# Substitutions in a minibinder against a Vibrionaceae DUF2384 protein

The target was a DUF2384 domain-containing protein from Vibrionaceae.

Target sequence: MYASAYQMLSGTKVKIGSVPEILSIIRTGLPVSILDNGTELLGVNKTEYAQLIGANLRSIQRKQQTSGKLSPTSSEHALMLAELVRLADEYFKDREATLRWLNRPSLAFGNCSPLSVCDTVTGINMAMEEINKMKYGLTA

Starting binder: GPSRKQVKRAYRKFERRKRAVLKELTALAIAQGGEAGLKSPQFKDHLAFRLQVAKDLFIRELQAA

Backbone model:
């Protein structure tokens, strides 16, 4: 499910073998250090990334000194954002094209960027559906 | 390099993608601004981006053959 997204976000090659394992990781919380890769994946700064996952940047910075963890809800949101990037990369075949799509105004999103609605689970799902819609246009 | 069959298949896919993009974005632009929507910079910019992506995918497919 989130195995590849987890590897992208954590920077590890550890394979997640099962749904219970994914749920355990989310419930425990991802280490705040994932912001390093998370910001790079989305082409945003740490303040923007924290806002997207519903976290407070000052709290994250304090937790970095103690190897702290994100909340379960922020951790799941971070994984969903990484999954969106993975799916977009499959379509665009180019990370720079993925980043341009994420950050450009889009008619499908009322002239807002896809990333601008990704502070919600609903918005991330809408962005994933837009990628799928673009893929289906190839088969029509 | 790619065979003539591979080039022809890739070109047909590219043409289908271009038509699909134009149909999709034209419908969205009209829904938001009517006929004037087709003249908007938002529509023109979005269309240009999506057509360039279609071209890039075509080139990548030929290079991968």
């Amino acid at each position: 499910m989130y195995a590849s997204a987890y590897q992208m976000l954590s920077g590890t090659k550890v394979k997640i073998g099962s749904v219970p394992e994914i749920l355990s990781i989310i419930r425990t919380g991802l280490p705040v250090s994932i912001l390093d890769n998370g910001t790079e994946l989305l082409g945003v700064n740490k303040t923007e990334y924290a806002q997207l996952i519903g976290a407070n940047l000052r709290s994250i910075q304090r937790k970095q000194q103690t190897s702290g963890k994100l909340s379960p809800t922020s951790s799941e949101h971070a994984l969903m954002l990484a999954e969106l990037v993975r799916l977009a990369d499959e379509y665009f075949k180019d990370r720079e094209a993925t980043l341009r799509w994420l950050n450009r105004p889009s008619l499908a999103f009322g002239n807002c960027s896809p990333l601008s609605v990704c502070d919600t689970v609903t918005g991330i799902n809408m962005a994933m559906e837009e990628i799928n819609k673009m893929k289906y246009g190839l088969t029509a | 390099g790619p065979s003539r069959k591979q080039v022809k298949r890739a070109y047909r896919k590219f043409e289908r993608r271009k038509r699909a993009v134009l149909k999709e974005l034209t419908a969205l632009a009209i829904a938001q601004g009517g006929e004037a929507g087709l003249k908007s910079p938002q529509f023109k910019d979005h269309l240009a981006f999506r057509l360039q992506v279609a071209k890039d995918l075509f080139i990548r497919e030929l290079q991968a053959a």

All structures here were predicted, and every outcome was inferred from them rather than measured.

## Step 1: F43A and R50L

On binder helix 3, F43 grazed target L107 and R50 lay against target M134. The predicted effect of replacing both was negative, so the starting design remained the running best. The variant could not be placed reliably on the target, and neither substitution could be blamed individually.

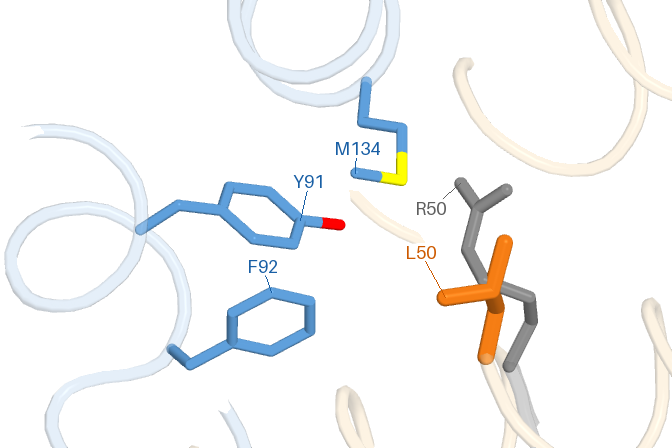
R50L near target Y91, F92 and M134, with the old side chain in gray, the new one in orange and target residues in blue. Only one of the repeated predictions is pictured each time, with dashes for its possible hydrogen bonds; the text counts only contacts that most of the models share.

## Step 2: Q42N and F43V

These substitutions shortened helix 3 neighbors Q42, which touched target N111, and F43, at the edge of target L107. Together they were predicted to be strongly deleterious. No dependable binding mode emerged. The shorter side chains may have failed to reach that target loop, though their effects were not separated.

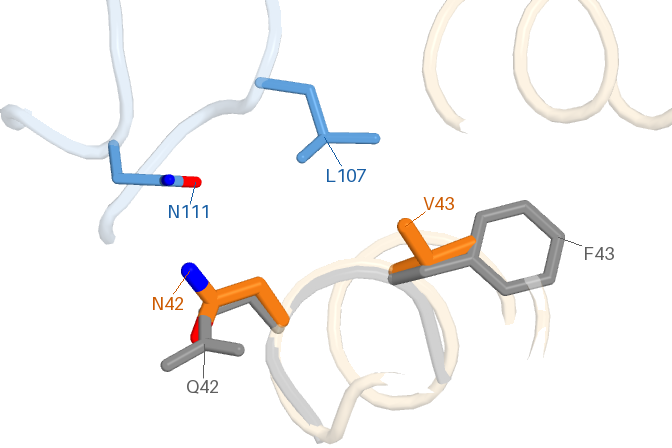
Q42N and F43V, overlaid on the earlier pose, with target L107 and N111.

## Step 3: L28Y

L28, on binder helix 1, rested against target L107 and A108. The tyrosine variant scored far below the running best. Its placement was uncertain, leaving no contacts to interpret, but the larger ring may have been hard to accommodate in this sequence context.

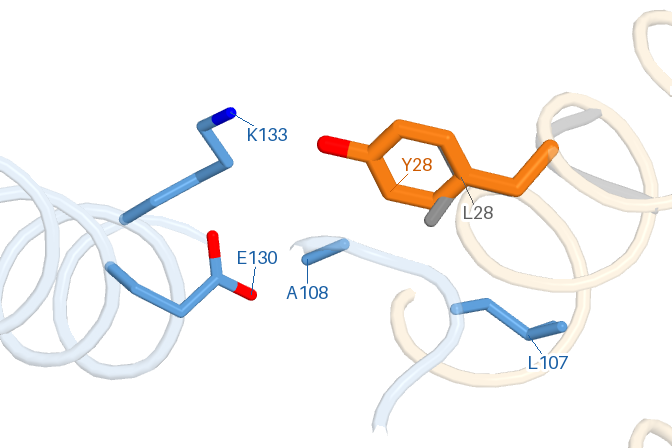
L28Y, overlaid on the earlier pose, with target L107, A108, E130 and K133.

## Step 4: E24R

E24, on binder helix 1, sat close to another negative charge, target E130. Reversing its charge was expected to enhance affinity greatly, and E24R was carried forward.

R24 formed a salt bridge with target E130 and leaned on target K133, despite the lysine's like charge. Elsewhere, binder F43 settled against target L107, and binder R50 gained packing and a hydrogen bond with target Y91. Turning repulsion into attraction was the likely main benefit.

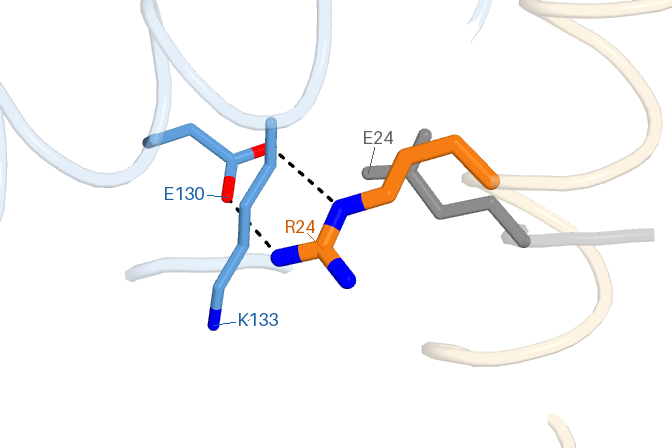
E24R with target E130 and K133.

## Step 5: F49I

On binder helix 3, F49 nestled against target R100, W101 and R104. Isoleucine was predicted to be severely damaging. No convincing complex was found, possibly because a small, branched side chain could not replace a broad ring against the tryptophan and the long arginine stems.

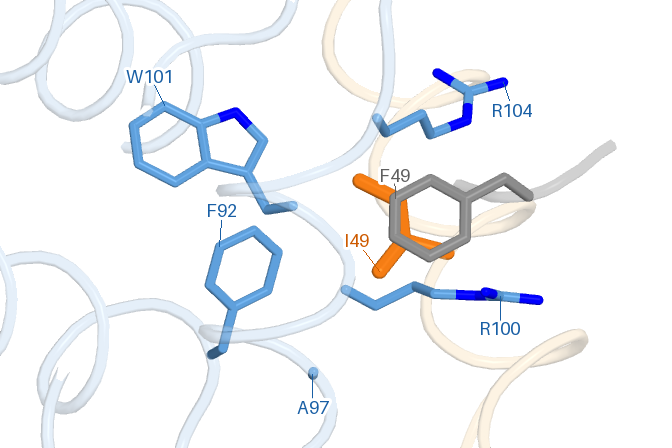
F49I with target F92, A97, R100, W101 and R104.

## Step 6: L28Y

Tyrosine was tried again, now with R24 in the binder and L28 still touching target L107 and A108. The predicted effect was strongly negative.

The binder shifted, bringing Y28 onto target G137. Binder Q42 and D45 gained contacts with target L107, and D45 formed a salt bridge with target R104. However, binder R24 lost its bridge to target E130, while binder R17 and A20 left target L138 and G137, respectively. Displacing helix 1 apparently cost more than the new contacts returned.

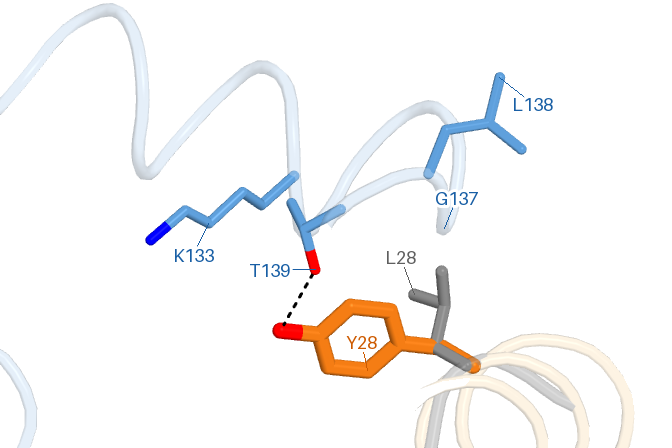
L28Y, with the old binder overlaid on the new pose, near target K133, G137, L138 and T139.

## Step 7: L57V

L57, on binder helix 3, lay along target K93. Valine was expected to reduce affinity sharply. The resulting complex was too uncertain to read, but valine's shorter reach and lower helix propensity were both plausible causes.

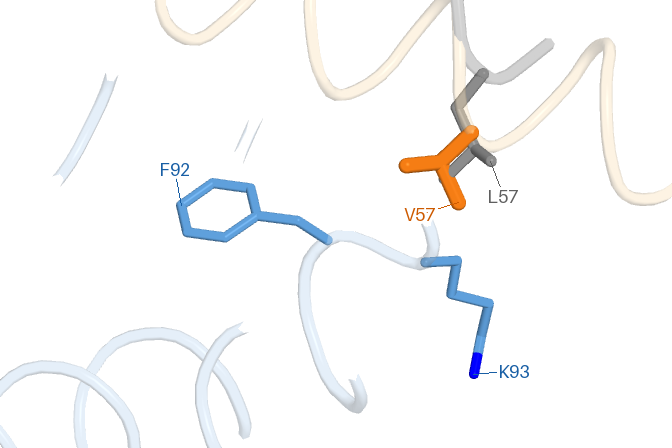
L57V with target F92 and K93.

## Step 8: Q63E

Q63, near the end of binder helix 3, had no persistent contact with the target. Glutamate was predicted to be neutral and was not kept. It found no partner either, which probably explained why the added charge mattered little.

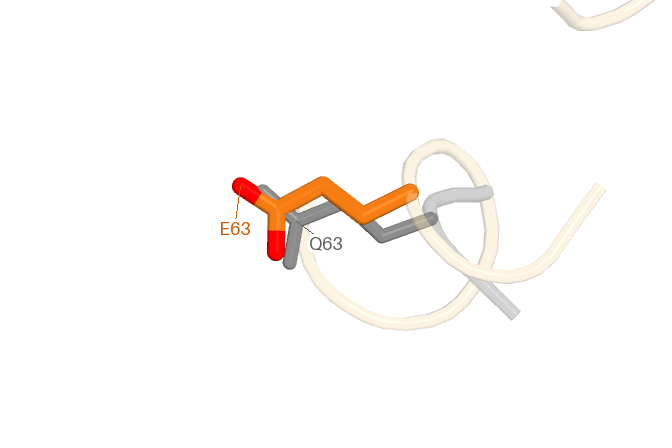
Q63E, with no target residue near enough to draw.

## Step 9: Q42M

Methionine replaced binder Q42, whose helix 3 side chain touched target N111. The variant scored far below the running best. M42 spread across target P105, L107 and N111, and binder Q32 added packing against target L107, but binder H46 lost its hydrogen bond to that leucine's backbone. The extra nonpolar contact may have disturbed a more valuable polar fit.

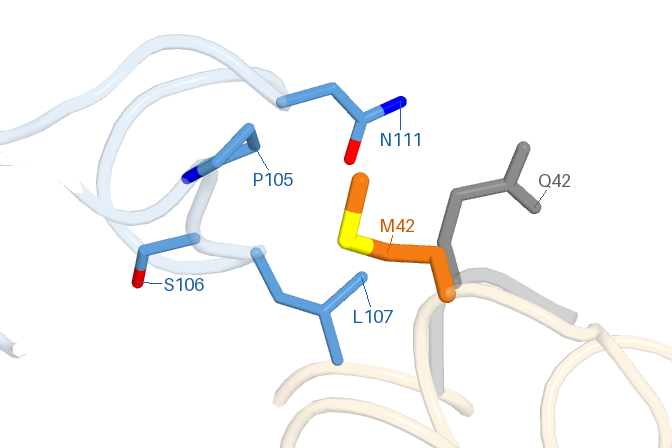
Q42M with target P105, S106, L107 and N111.

## Step 10: R50E

On binder helix 3, R50 hydrogen-bonded to target Y91 and lay against both it and target M134. This charge reversal was predicted to be beneficial, and R50E joined E24R in the running best.

E50 kept the hydrogen bond without the packing. Binder F49 gained contact with target F92, and binder R24 moved from the like-charged target K133 onto M134. A shorter, acidic side chain may have let these neighbors settle while still offering the tyrosine a polar partner.

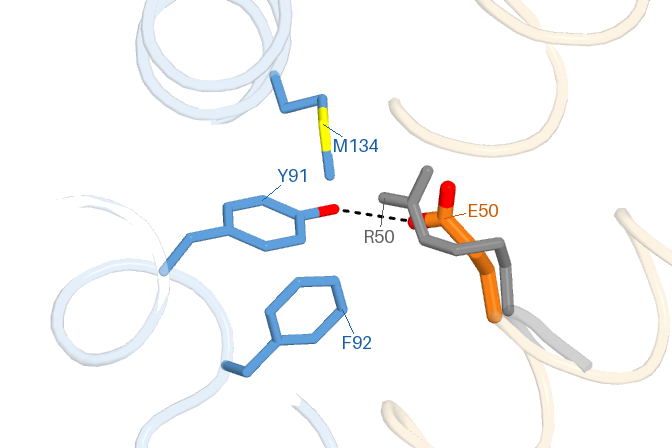
R50E with target Y91, F92 and M134.

## Step 11: L28I

Binder L28, in contact with target L107 and A108, was exchanged for its isomer. Isoleucine was predicted to be tolerated, with no gain, and leucine stayed. I28 retained only target L107, suggesting that the alanine contact was dispensable here.

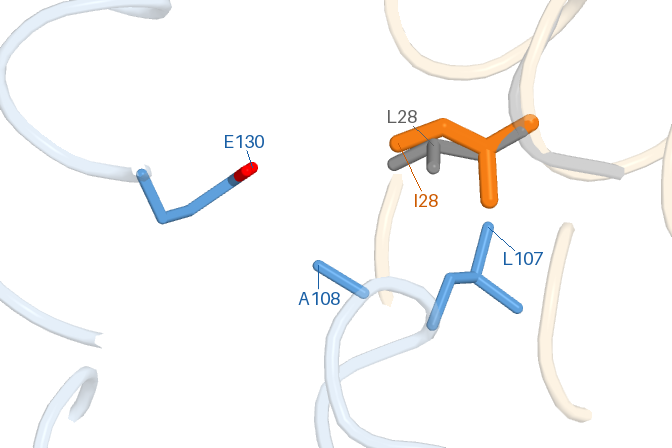
L28I with target L107, A108 and E130.

## Step 12: R17E

From binder helix 1, R17 hydrogen-bonded to the backbone of target Y91 and rested on target Y91 and L138. Glutamate was predicted to be highly deleterious. No reliable arrangement was found. A carboxylate cannot donate a hydrogen bond to a backbone carbonyl, and the shorter chain probably gave up packing too.

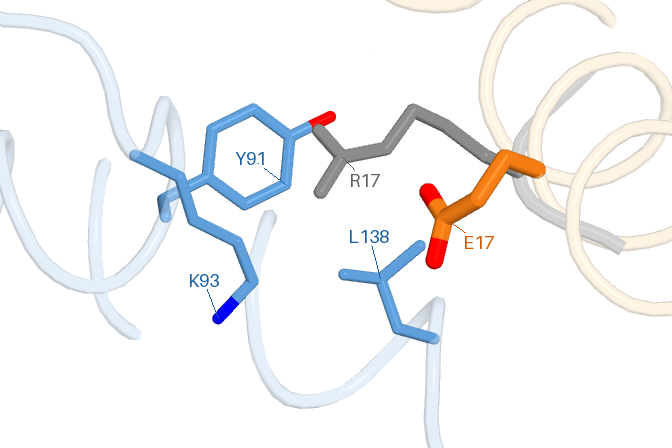
R17E, overlaid on the earlier pose, with target Y91, K93 and L138.

## Step 13: V21I and Q42P

Binder V21, on helix 1, skimmed target Y91, while binder Q42 met target N111. The double variant scored about level with the running best and was set aside.

Both new residues kept those contacts. Binder L57 regained target K93 and binder R60 formed a salt bridge with target D94, perhaps offsetting the lost hydrogen bond between binder E50 and target Y91. Proline may have been acceptable because it sat early in helix 3.

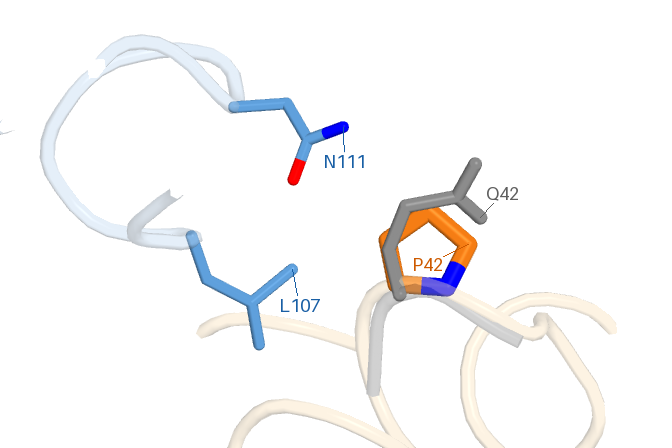
Q42P with target L107 and N111.

## Step 14: A20H

The small A20, on binder helix 1, fitted against target G137. For histidine, the predicted effect was negative. H20 hydrogen-bonded to the backbone of target K133, and binder L57 and R60 made the same gains as in step 13. However, binder R17 and E50 both lost their hydrogen bonds to target Y91, suggesting that the added bulk disturbed a close fit.

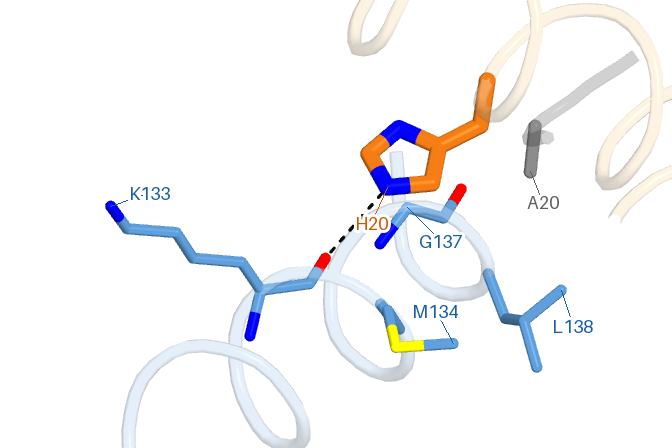
A20H with target K133, M134, G137 and L138.

## Step 15: R24M

Binder R24 formed a salt bridge with target E130 and touched target M134. Methionine was expected to reduce affinity. M24 lay against target K133 and M134, binder A20 slid from target G137 to L138, and binder E50 gained packing with target Y91. Nonpolar contact apparently could not make up for the missing charge pair.

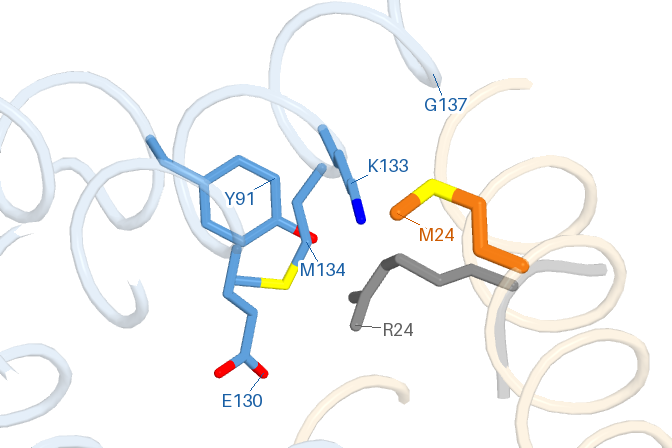
R24M with target Y91, E130, K133, M134 and G137.

## Step 16: L28Y and H46E

Binder L28 touched target L107 and A108. H46, on binder helix 3, lay against target S106 and L107 and hydrogen-bonded to the latter's backbone. The combination was predicted to be advantageous and became the running best.

Y28 kept both of leucine's partners and added packing and a hydrogen bond with target E130. E46 preserved the backbone bond and added a hydrogen bond to target S106. Binder L57 regained target K93, while binder L25 left target L107 and binder D45 lost its backbone hydrogen bond to target R104.

Since tyrosine had twice scored poorly, it probably depended on its surroundings. H46E, the earlier R50E or both may have accommodated it. H46E was never tried alone, so the credit could not be divided.

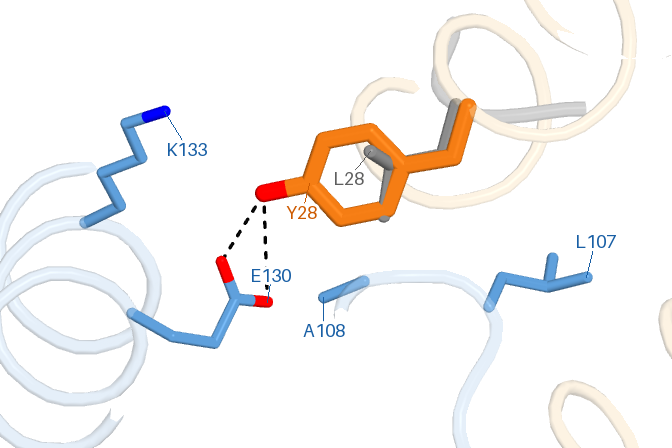
L28Y with target L107, A108, E130 and K133.

## Step 17: F43Y

On binder helix 3, F43 rested on target L107. Adding a hydroxyl was predicted to be neutral, and phenylalanine was retained. Y43 made the same contact, so the shared ring was probably what counted.

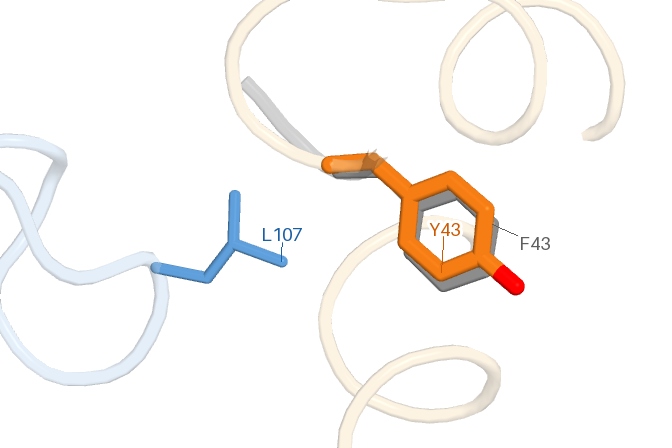
F43Y with target L107.

## The design with E24R, L28Y, H46E and R50E

The step 16 design was the best overall. It scored far above the start, and its interface was predicted with confidence.

Final binder: GPSRKQVKRAYRKFERRKRAVLKRLTAYAIAQGGEAGLKSPQFKDELAFELQVAKDLFIRELQAA

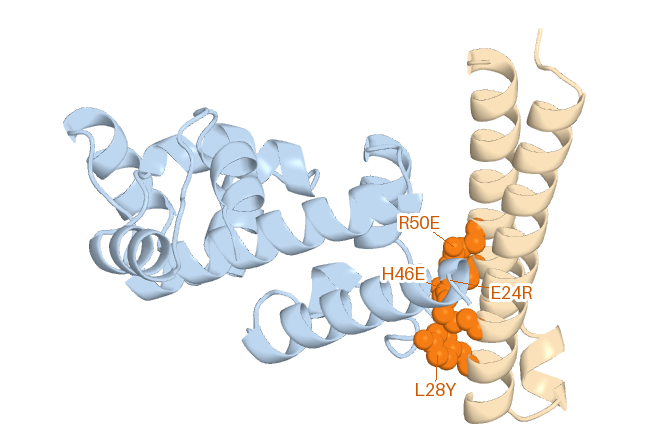
The final complex, with the target in pale blue, the binder in pale orange and side chains that differ from the start as orange spheres.

## What the predictions favored

On binder helix 1, the clearest preference was for a positive charge at position 24, opposite target E130, where arginine scored above glutamate and methionine. The predictions also favored arginine at binder position 17, reaching the backbone of target Y91, and a small residue at 20, facing target G137. Leucine or isoleucine suited binder position 28, whereas tyrosine was favored only alongside E46 and E50.

On binder helix 3, they favored an aromatic F49 against target F92, R100, W101 and R104, and leucine at 57 beside target K93. Either phenylalanine or tyrosine served at binder position 43. Glutamates at binder positions 46 and 50 supplied hydrogen bonds to the target's S106–L107 loop and Y91, respectively.

The changes to avoid in the binder were acidic residues at 17 or 24, bulk at 20, methionine at 42, and smaller, β-branched side chains at 49 or 57. Added contacts tended to be disfavored when they displaced the salt bridge to target E130 or hydrogen bonds to the target's backbone.